# Substitutions in a nanobody designed against the toxin RelE

The target was the addiction module toxin RelE from Termititenax.

Target sequence: MSYQIRIQNKAVKSFKKISEPYKTLINRKIALLQDFSAAMPNIKALQGEYKGMHRLRVGDYRVLFDLSGQVITIVDIFARGKGY

Starting nanobody, numbered sequentially along the chain: QVQLVETGGGLVQPGGSLKLSCAASGSISSFFFAGWYRQAPGKQRELVATMFGDGGTVSEDSVKGRFTISRDNAKNTVYLQMNSLKPEDTAVYYCNALIEGDYYIIYWGQGTQVTVSS

In silico complex, binder last:
Amino acid sequence: MSYQIRIQNKAVKSFKKISEPYKTLINRKIALLQDFSAAMPNIKALQGEYKGMHRLRVGDYRVLFDLSGQVITIVDIFARGKGY
Amino acid sequence: QVQLVETGGGLVQPGGSLKLSCAASGSISSFFFAGWYRQAPGKQRELVATMFGDGGTVSEDSVKGRFTISRDNAKNTVYLQMNSLKPEDTAVYYCNALIEGDYYIIYWGQGTQVTVSS
């Protein structure tokens, strides 16, 4: 079962500023979230005020996403230590 | 509704060339980024080449120098020129694109078969 991937404007703006080699790697990892499963490595469910959201690690970057039905929404992309 | 349609696949001998096309059906203004992936039998889908909105392109090492991604904005079409084809390039080739609309959505095509064989 596959997911539709949506990207919020804030995350698109953040993505535009990212340099290689991370730009291509992040793009690839986001595209492949259409095959998301909870057992995927480098993905963790968040707790506390972000409960219900997930975080994908891509090197020094984190991709914050929400999952609702068959839709994954990328809400932010940020460097480690600068997010949320 | 936007759909991506790949064309241009087929059977080709080693050393040959093919040009794949990925055309958006429906009314769109532009691709924000686009990419080509491939999947051989029994393997995971792997990235081949990417084009970003600023015109920058990246190809994976295994195809660098042989495959070139390009686009024609007037036709809302992205291409993959494949030269010096090898049997290990045999796969189903898929395009994807991030397309701006009411919100940004990643679309995938249904794939086109490329077979490189004597």

All structures and outcomes below came from computed predictions, and no affinity was measured.

## 1. F33R

Binder F33, in CDR1, lay against target F15 and N27. According to the prediction, F33R made the binder far worse at holding the target. The mutant could not be placed reliably, possibly because a charged side chain was ill suited to the nonpolar ring of F15.

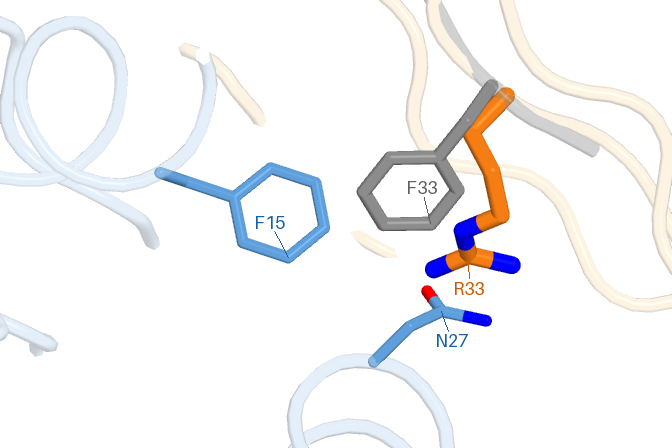
F33R near target F15 and N27, with the old side chain gray, the new one orange and target residues blue. Dashes in these pictures mark polar contacts in a single prediction; only those that persist from model to model count as bonds in the text.

## 2. F52Y

Binder F52, in CDR2, contacted the target's helical residues F15, K23, T24 and N27. This mutant was predicted to bind more strongly than the parent and replaced it. Y52 stayed against F15 and K23 and formed hydrogen bonds to T24 and N27, suggesting that a hydroxyl suited this partly polar site.

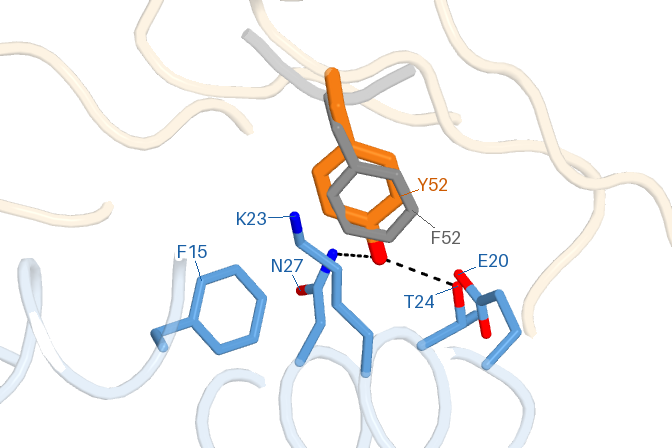
F52Y with target F15, E20, K23, T24 and N27.

## 3. F32L/F33L

In CDR1, F32 touched target V12 and K16, and F33 touched F15 and N27. F32L/F33L reduced predicted binding. L33 kept its partners, but L32 made no lasting contact. The binder also lost the hydrogen bond from Y52 to target N27 and the contact of V58 with target T24. Leucine may have fallen short at position 32, although the substitutions were not separated here.

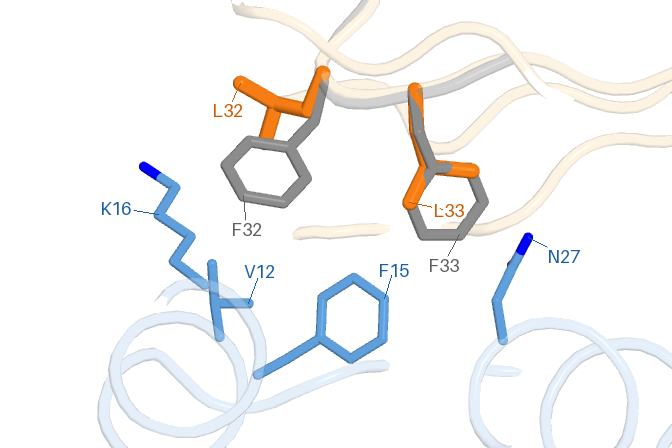
F32L/F33L with target V12, F15, K16 and N27.

## 4. F32M/F33W

The parent's F32 rested on target V12 and K16, and its F33 on F15 and N27. With F32M/F33W, the modelled association seemed to hold, and the parent was kept. Both new residues retained these contacts, so a long, flexible methionine and a larger ring apparently covered the same surface.

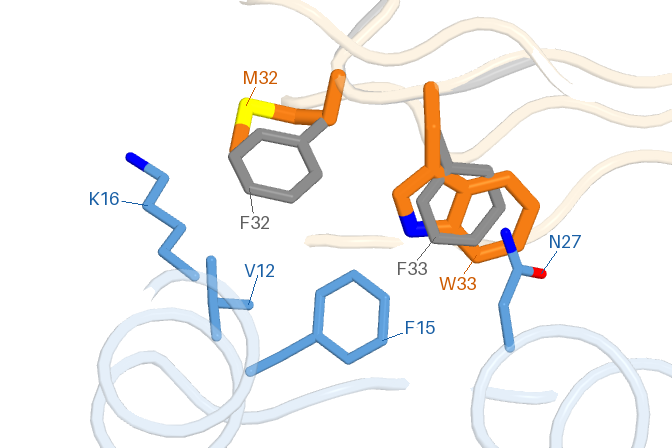
F32M/F33W with target V12, F15, K16 and N27.

## 5. A34R/I106L

Binder A34, in CDR1, had no persistent target contact. I106, in CDR3, formed a backbone hydrogen bond with the target's strand residue I5 and lay against I5 and A31. Once A34R/I106L was made, the binder was expected to grip the target more tightly, and this mutant became the parent.

R34 did not engage the target, and L106 kept the contacts of isoleucine. Elsewhere, binder Y37 gained target A31, and Y103 gained I7 and Q8, while Y52 lost F15, Y104 lost I7 and I105 lost Q4. The benefit may have come from this repacking, but neither substitution could be credited alone.

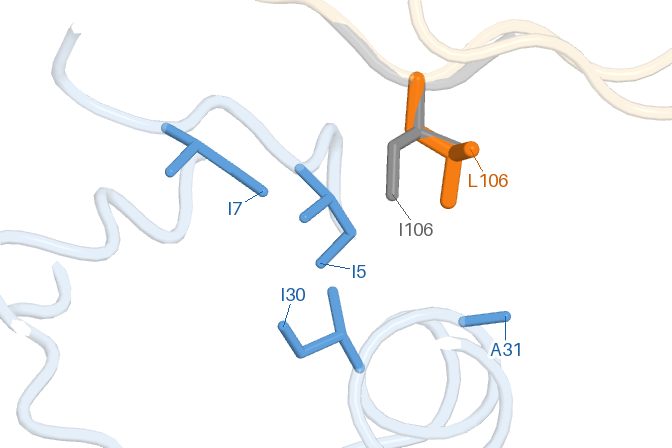
I106L with target I5, I7, I30 and A31.

## 6. Y103W

Binder Y103, in CDR3, covered target R6, I7, Q8 and T73. Versus the parent, Y103W was predicted to bind equally well, and it was not retained. W103 kept all of these contacts except I7, suggesting that either ring could cover this largely polar surface.

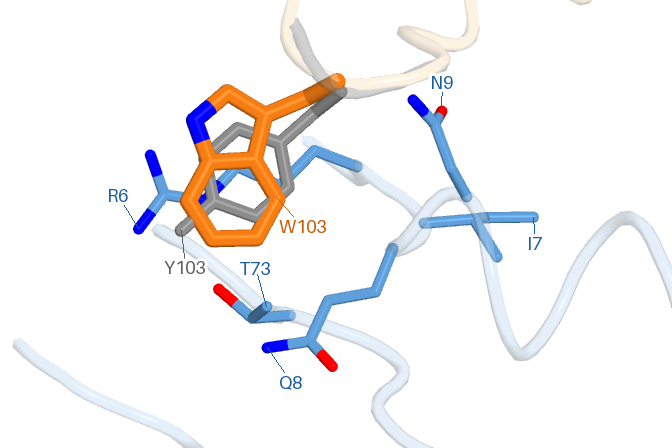
Y103W with target R6, I7, Q8, N9 and T73.

## 7. F32W/Y104H

Binder F32 touched target V12, F15 and K16. Y104, in CDR3, paired its backbone with target I7 and lay against N9 and V12. In the prediction, F32W/Y104H left the binder much worse at holding the target.

W32 lost F15. H104 kept the tyrosine's interactions and added contact with I7 and a hydrogen bond to N9. Binder Y103 lost target I7, while I105 regained Q4. These modest shifts did not explain so large a decline.

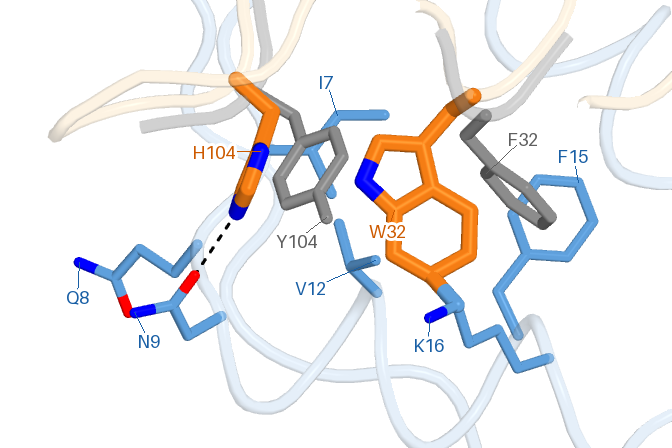
F32W/Y104H with target I7, Q8, N9, V12, F15 and K16.

## 8. I105L

Binder I105, in CDR3, only grazed target Q4, I5 and R6. The I105L mutant was computed to bind as strongly as the parent, which was kept. L105 settled against R6, but this side chain was probably too peripheral for an exchange of isomers to matter.

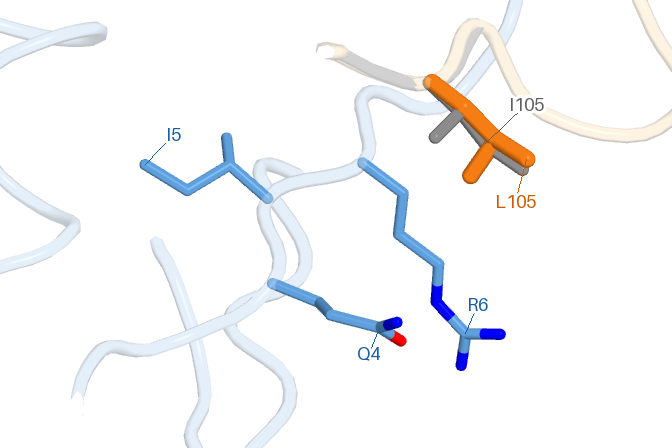
I105L with target Q4, I5 and R6.

## 9. F32Y

The ring of binder F32 sat against target V12, F15 and K16. The predicted effect of F32Y was to reduce binding. Y32 formed a hydrogen bond to K23 but left V12. Binder Y103 also lost target I7 and T73, while I105 regained Q4. The hydroxyl may have drawn the ring away from nonpolar packing worth more than the new bond.

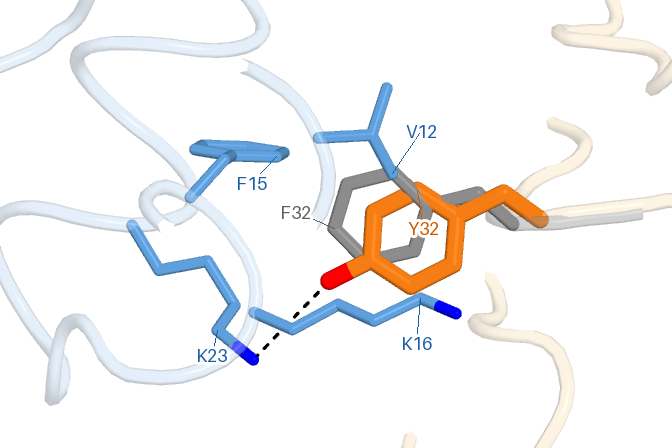
F32Y with target V12, F15, K16 and K23.

## 10. L98P/Y104I

In CDR3, L98 touched target I7, while Y104 paired with the I7 backbone and contacted N9 and V12. With L98P/Y104I, the modelled association seemed to deteriorate.

P98 had no lasting contact, and I104 kept the backbone bond but exchanged N9 and V12 for contact with I7. In CDR1, F31 reached target V12, and F32 traded K16 for I7 and I30. Binder Y52 lost its bond to target N27, and V58 left T24. Either proline's constrained backbone or the loss of the tyrosine ring could have prompted this rearrangement.

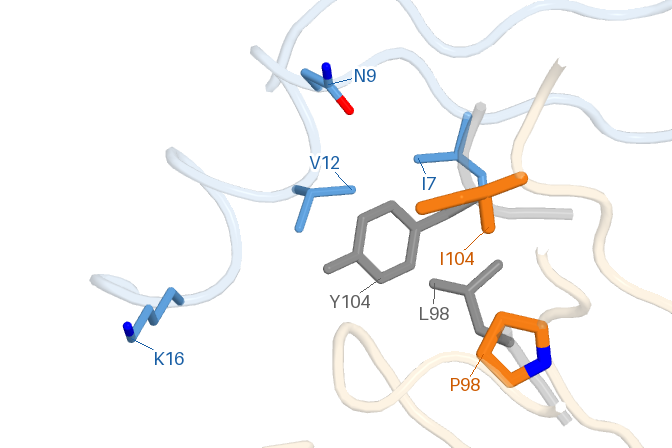
L98P/Y104I with target I7, N9, V12 and K16.

## 11. V58R/D102Y

Binder V58, in CDR2, contacted target E20 and T24, and D102, in CDR3, just brushed N9. Once V58R/D102Y was introduced, the binder was expected to grip the target far more loosely than the parent did. R58 formed a salt bridge with E20 but left T24, and Y102 remained marginal. The contacts did not account for the size of the loss, and neither substitution was tested alone.

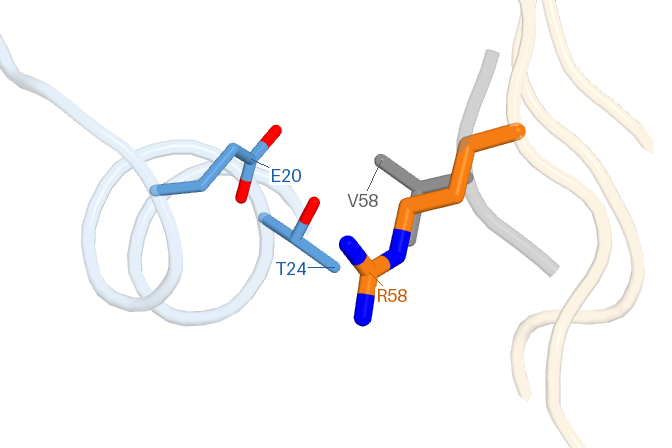
V58R with target E20 and T24.

## 12. V58A

The parent's V58 lay against target E20, in a loop, and T24, in a helix. Relative to the parent, V58A was predicted to bind equally well, and it was not adopted. A58 kept only T24, implying that the contact with E20 contributed little.

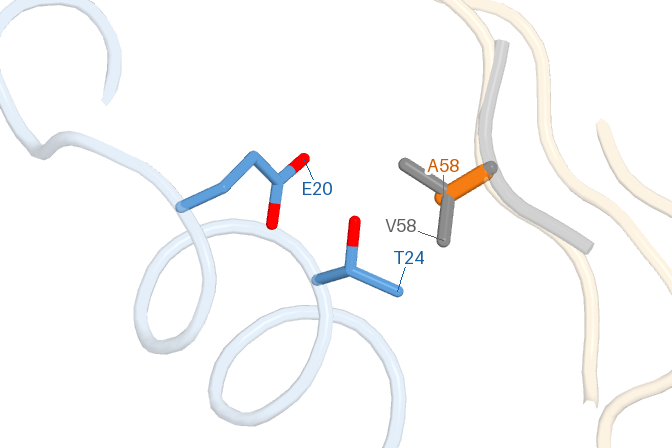
V58A with target E20 and T24.

## 13. F33L/D102E

Binder F33 contacted target F15 and N27, and D102 lay at the fringe of N9. According to the prediction, F33L/D102E made the binder no better or worse at holding the target, and the parent stood.

L33 lost F15 and only skimmed N27, while E102 stayed marginal. Binder Y52 took up contact with target F15 but gave up its hydrogen bonds to T24 and N27, and V58 left T24. Y52 may thus have compensated for the missing ring, and its hydrogen bonds appeared dispensable in this setting.

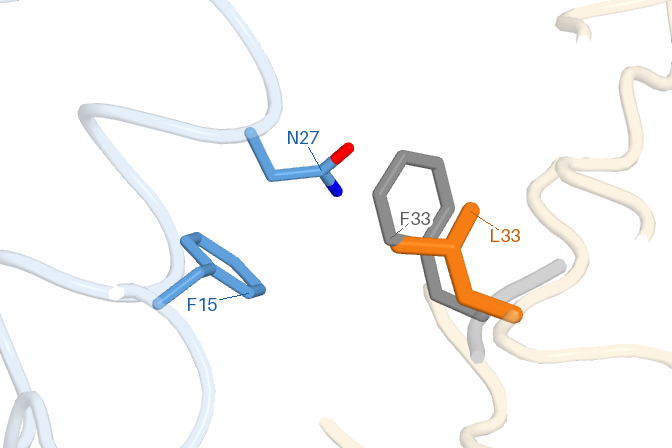
F33L with target F15 and N27.

## 14. T50K

Binder T50, in CDR2, formed a hydrogen bond with target N27. The T50K mutant was predicted to bind far more weakly than the parent. No dependable complex emerged. Lysine may have been too long for the site, and its charge may have been unfavorable near target R28.

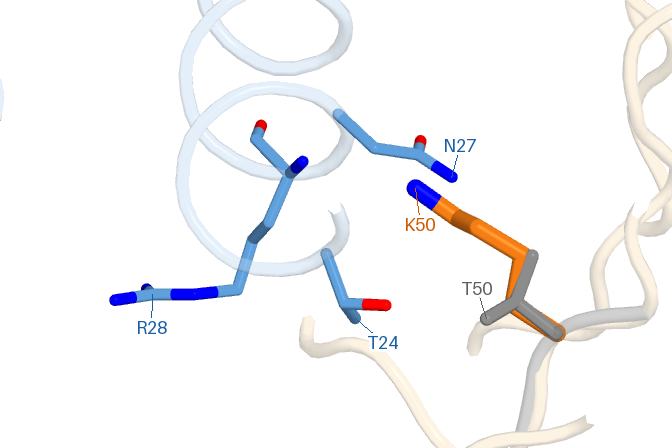
T50K laid onto the parent's pose, with target T24, N27 and R28.

## 15. I105G/L106I

Binder I105 lightly touched target Q4, I5 and R6, while L106 paired with the I5 backbone and contacted I5 and A31. I105G/L106I sharply reduced predicted binding, and the mutant's position on the target was uncertain. Isoleucine at 106 had been compatible with strand pairing in earlier designs, so glycine may have loosened the CDR3 strand, although its effect was not isolated.

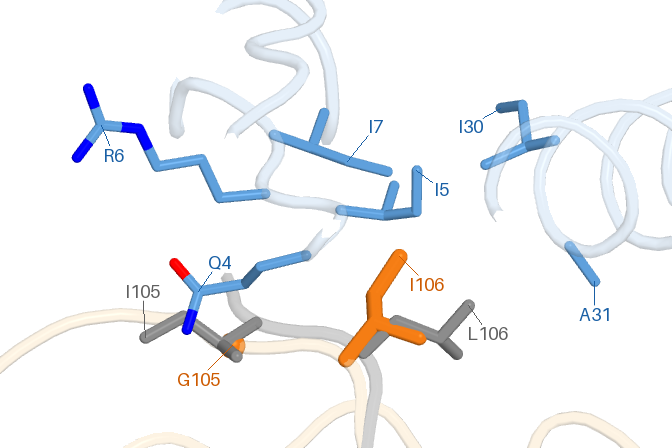
I105G/L106I laid onto the parent's pose, with target Q4, I5, R6, I7, I30 and A31.

## 16. F33L/Y103W

Binder F33 touched target F15 and N27, and Y103 touched R6, I7, Q8 and T73. With F33L/Y103W, the modelled association seemed to hold, and the parent was kept.

W103 again lost only I7, and L33 had just a slight contact with N27. As in mutant 13, binder Y52 traded its hydrogen bonds for target F15, and V58 left T24. The recurrence suggested that F33L caused this shift and was tolerated, pointing to F32L as the likelier liability in mutant 3.

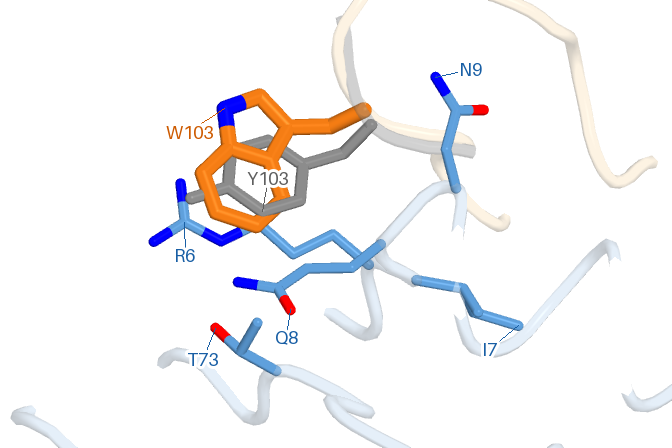
Y103W with target R6, I7, Q8, N9 and T73.

## Final design and the target's preferences

The best design was mutant 5, carrying A34R/F52Y/I106L. Its interface was modelled with confidence, and it was predicted to bind far better than the starting nanobody.

Final sequence: QVQLVETGGGLVQPGGSLKLSCAASGSISSFFFRGWYRQAPGKQRELVATMYGDGGTVSEDSVKGRFTISRDNAKNTVYLQMNSLKPEDTAVYYCNALIEGDYYILYWGQGTQVTVSS

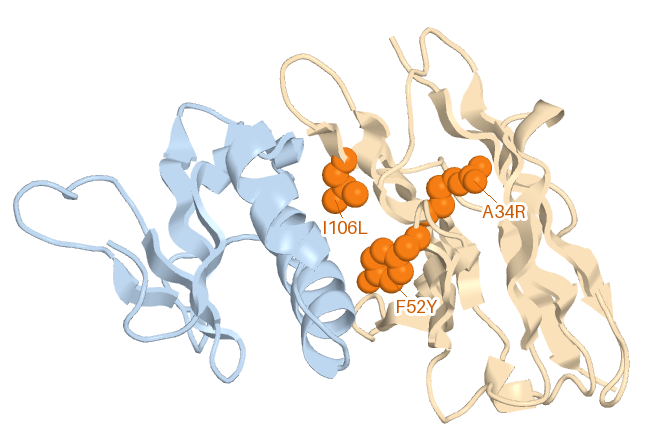
The final complex, with the target pale blue, the binder pale orange and side chains that differ from the start as orange spheres.

The predictions favored a CDR3 paired with the target's strand through the backbones of Y104 and L106, with L98 against target I7 and an aromatic residue at 103 over R6 and Q8. Leucine or isoleucine served at 105. Framework Y37, L47 and W108 contacted target R28, A31 and Q34 but were not varied.

Against the target's helices, the predictions favored phenylalanine at binder position 32, although methionine was tolerated alongside W33. Position 33 accepted hydrophobic residues of varied size. Near target N27, the small, polar T50 was preferred to lysine and Y52 to phenylalanine, while valine or alanine sufficed at 58.

The predictions argued against R33, K50 and Y32 individually, and against F32L/F33L, F32W/Y104H, L98P/Y104I, V58R/D102Y and I105G/L106I as pairs. A new hydrogen bond or salt bridge did not by itself ensure better predicted binding.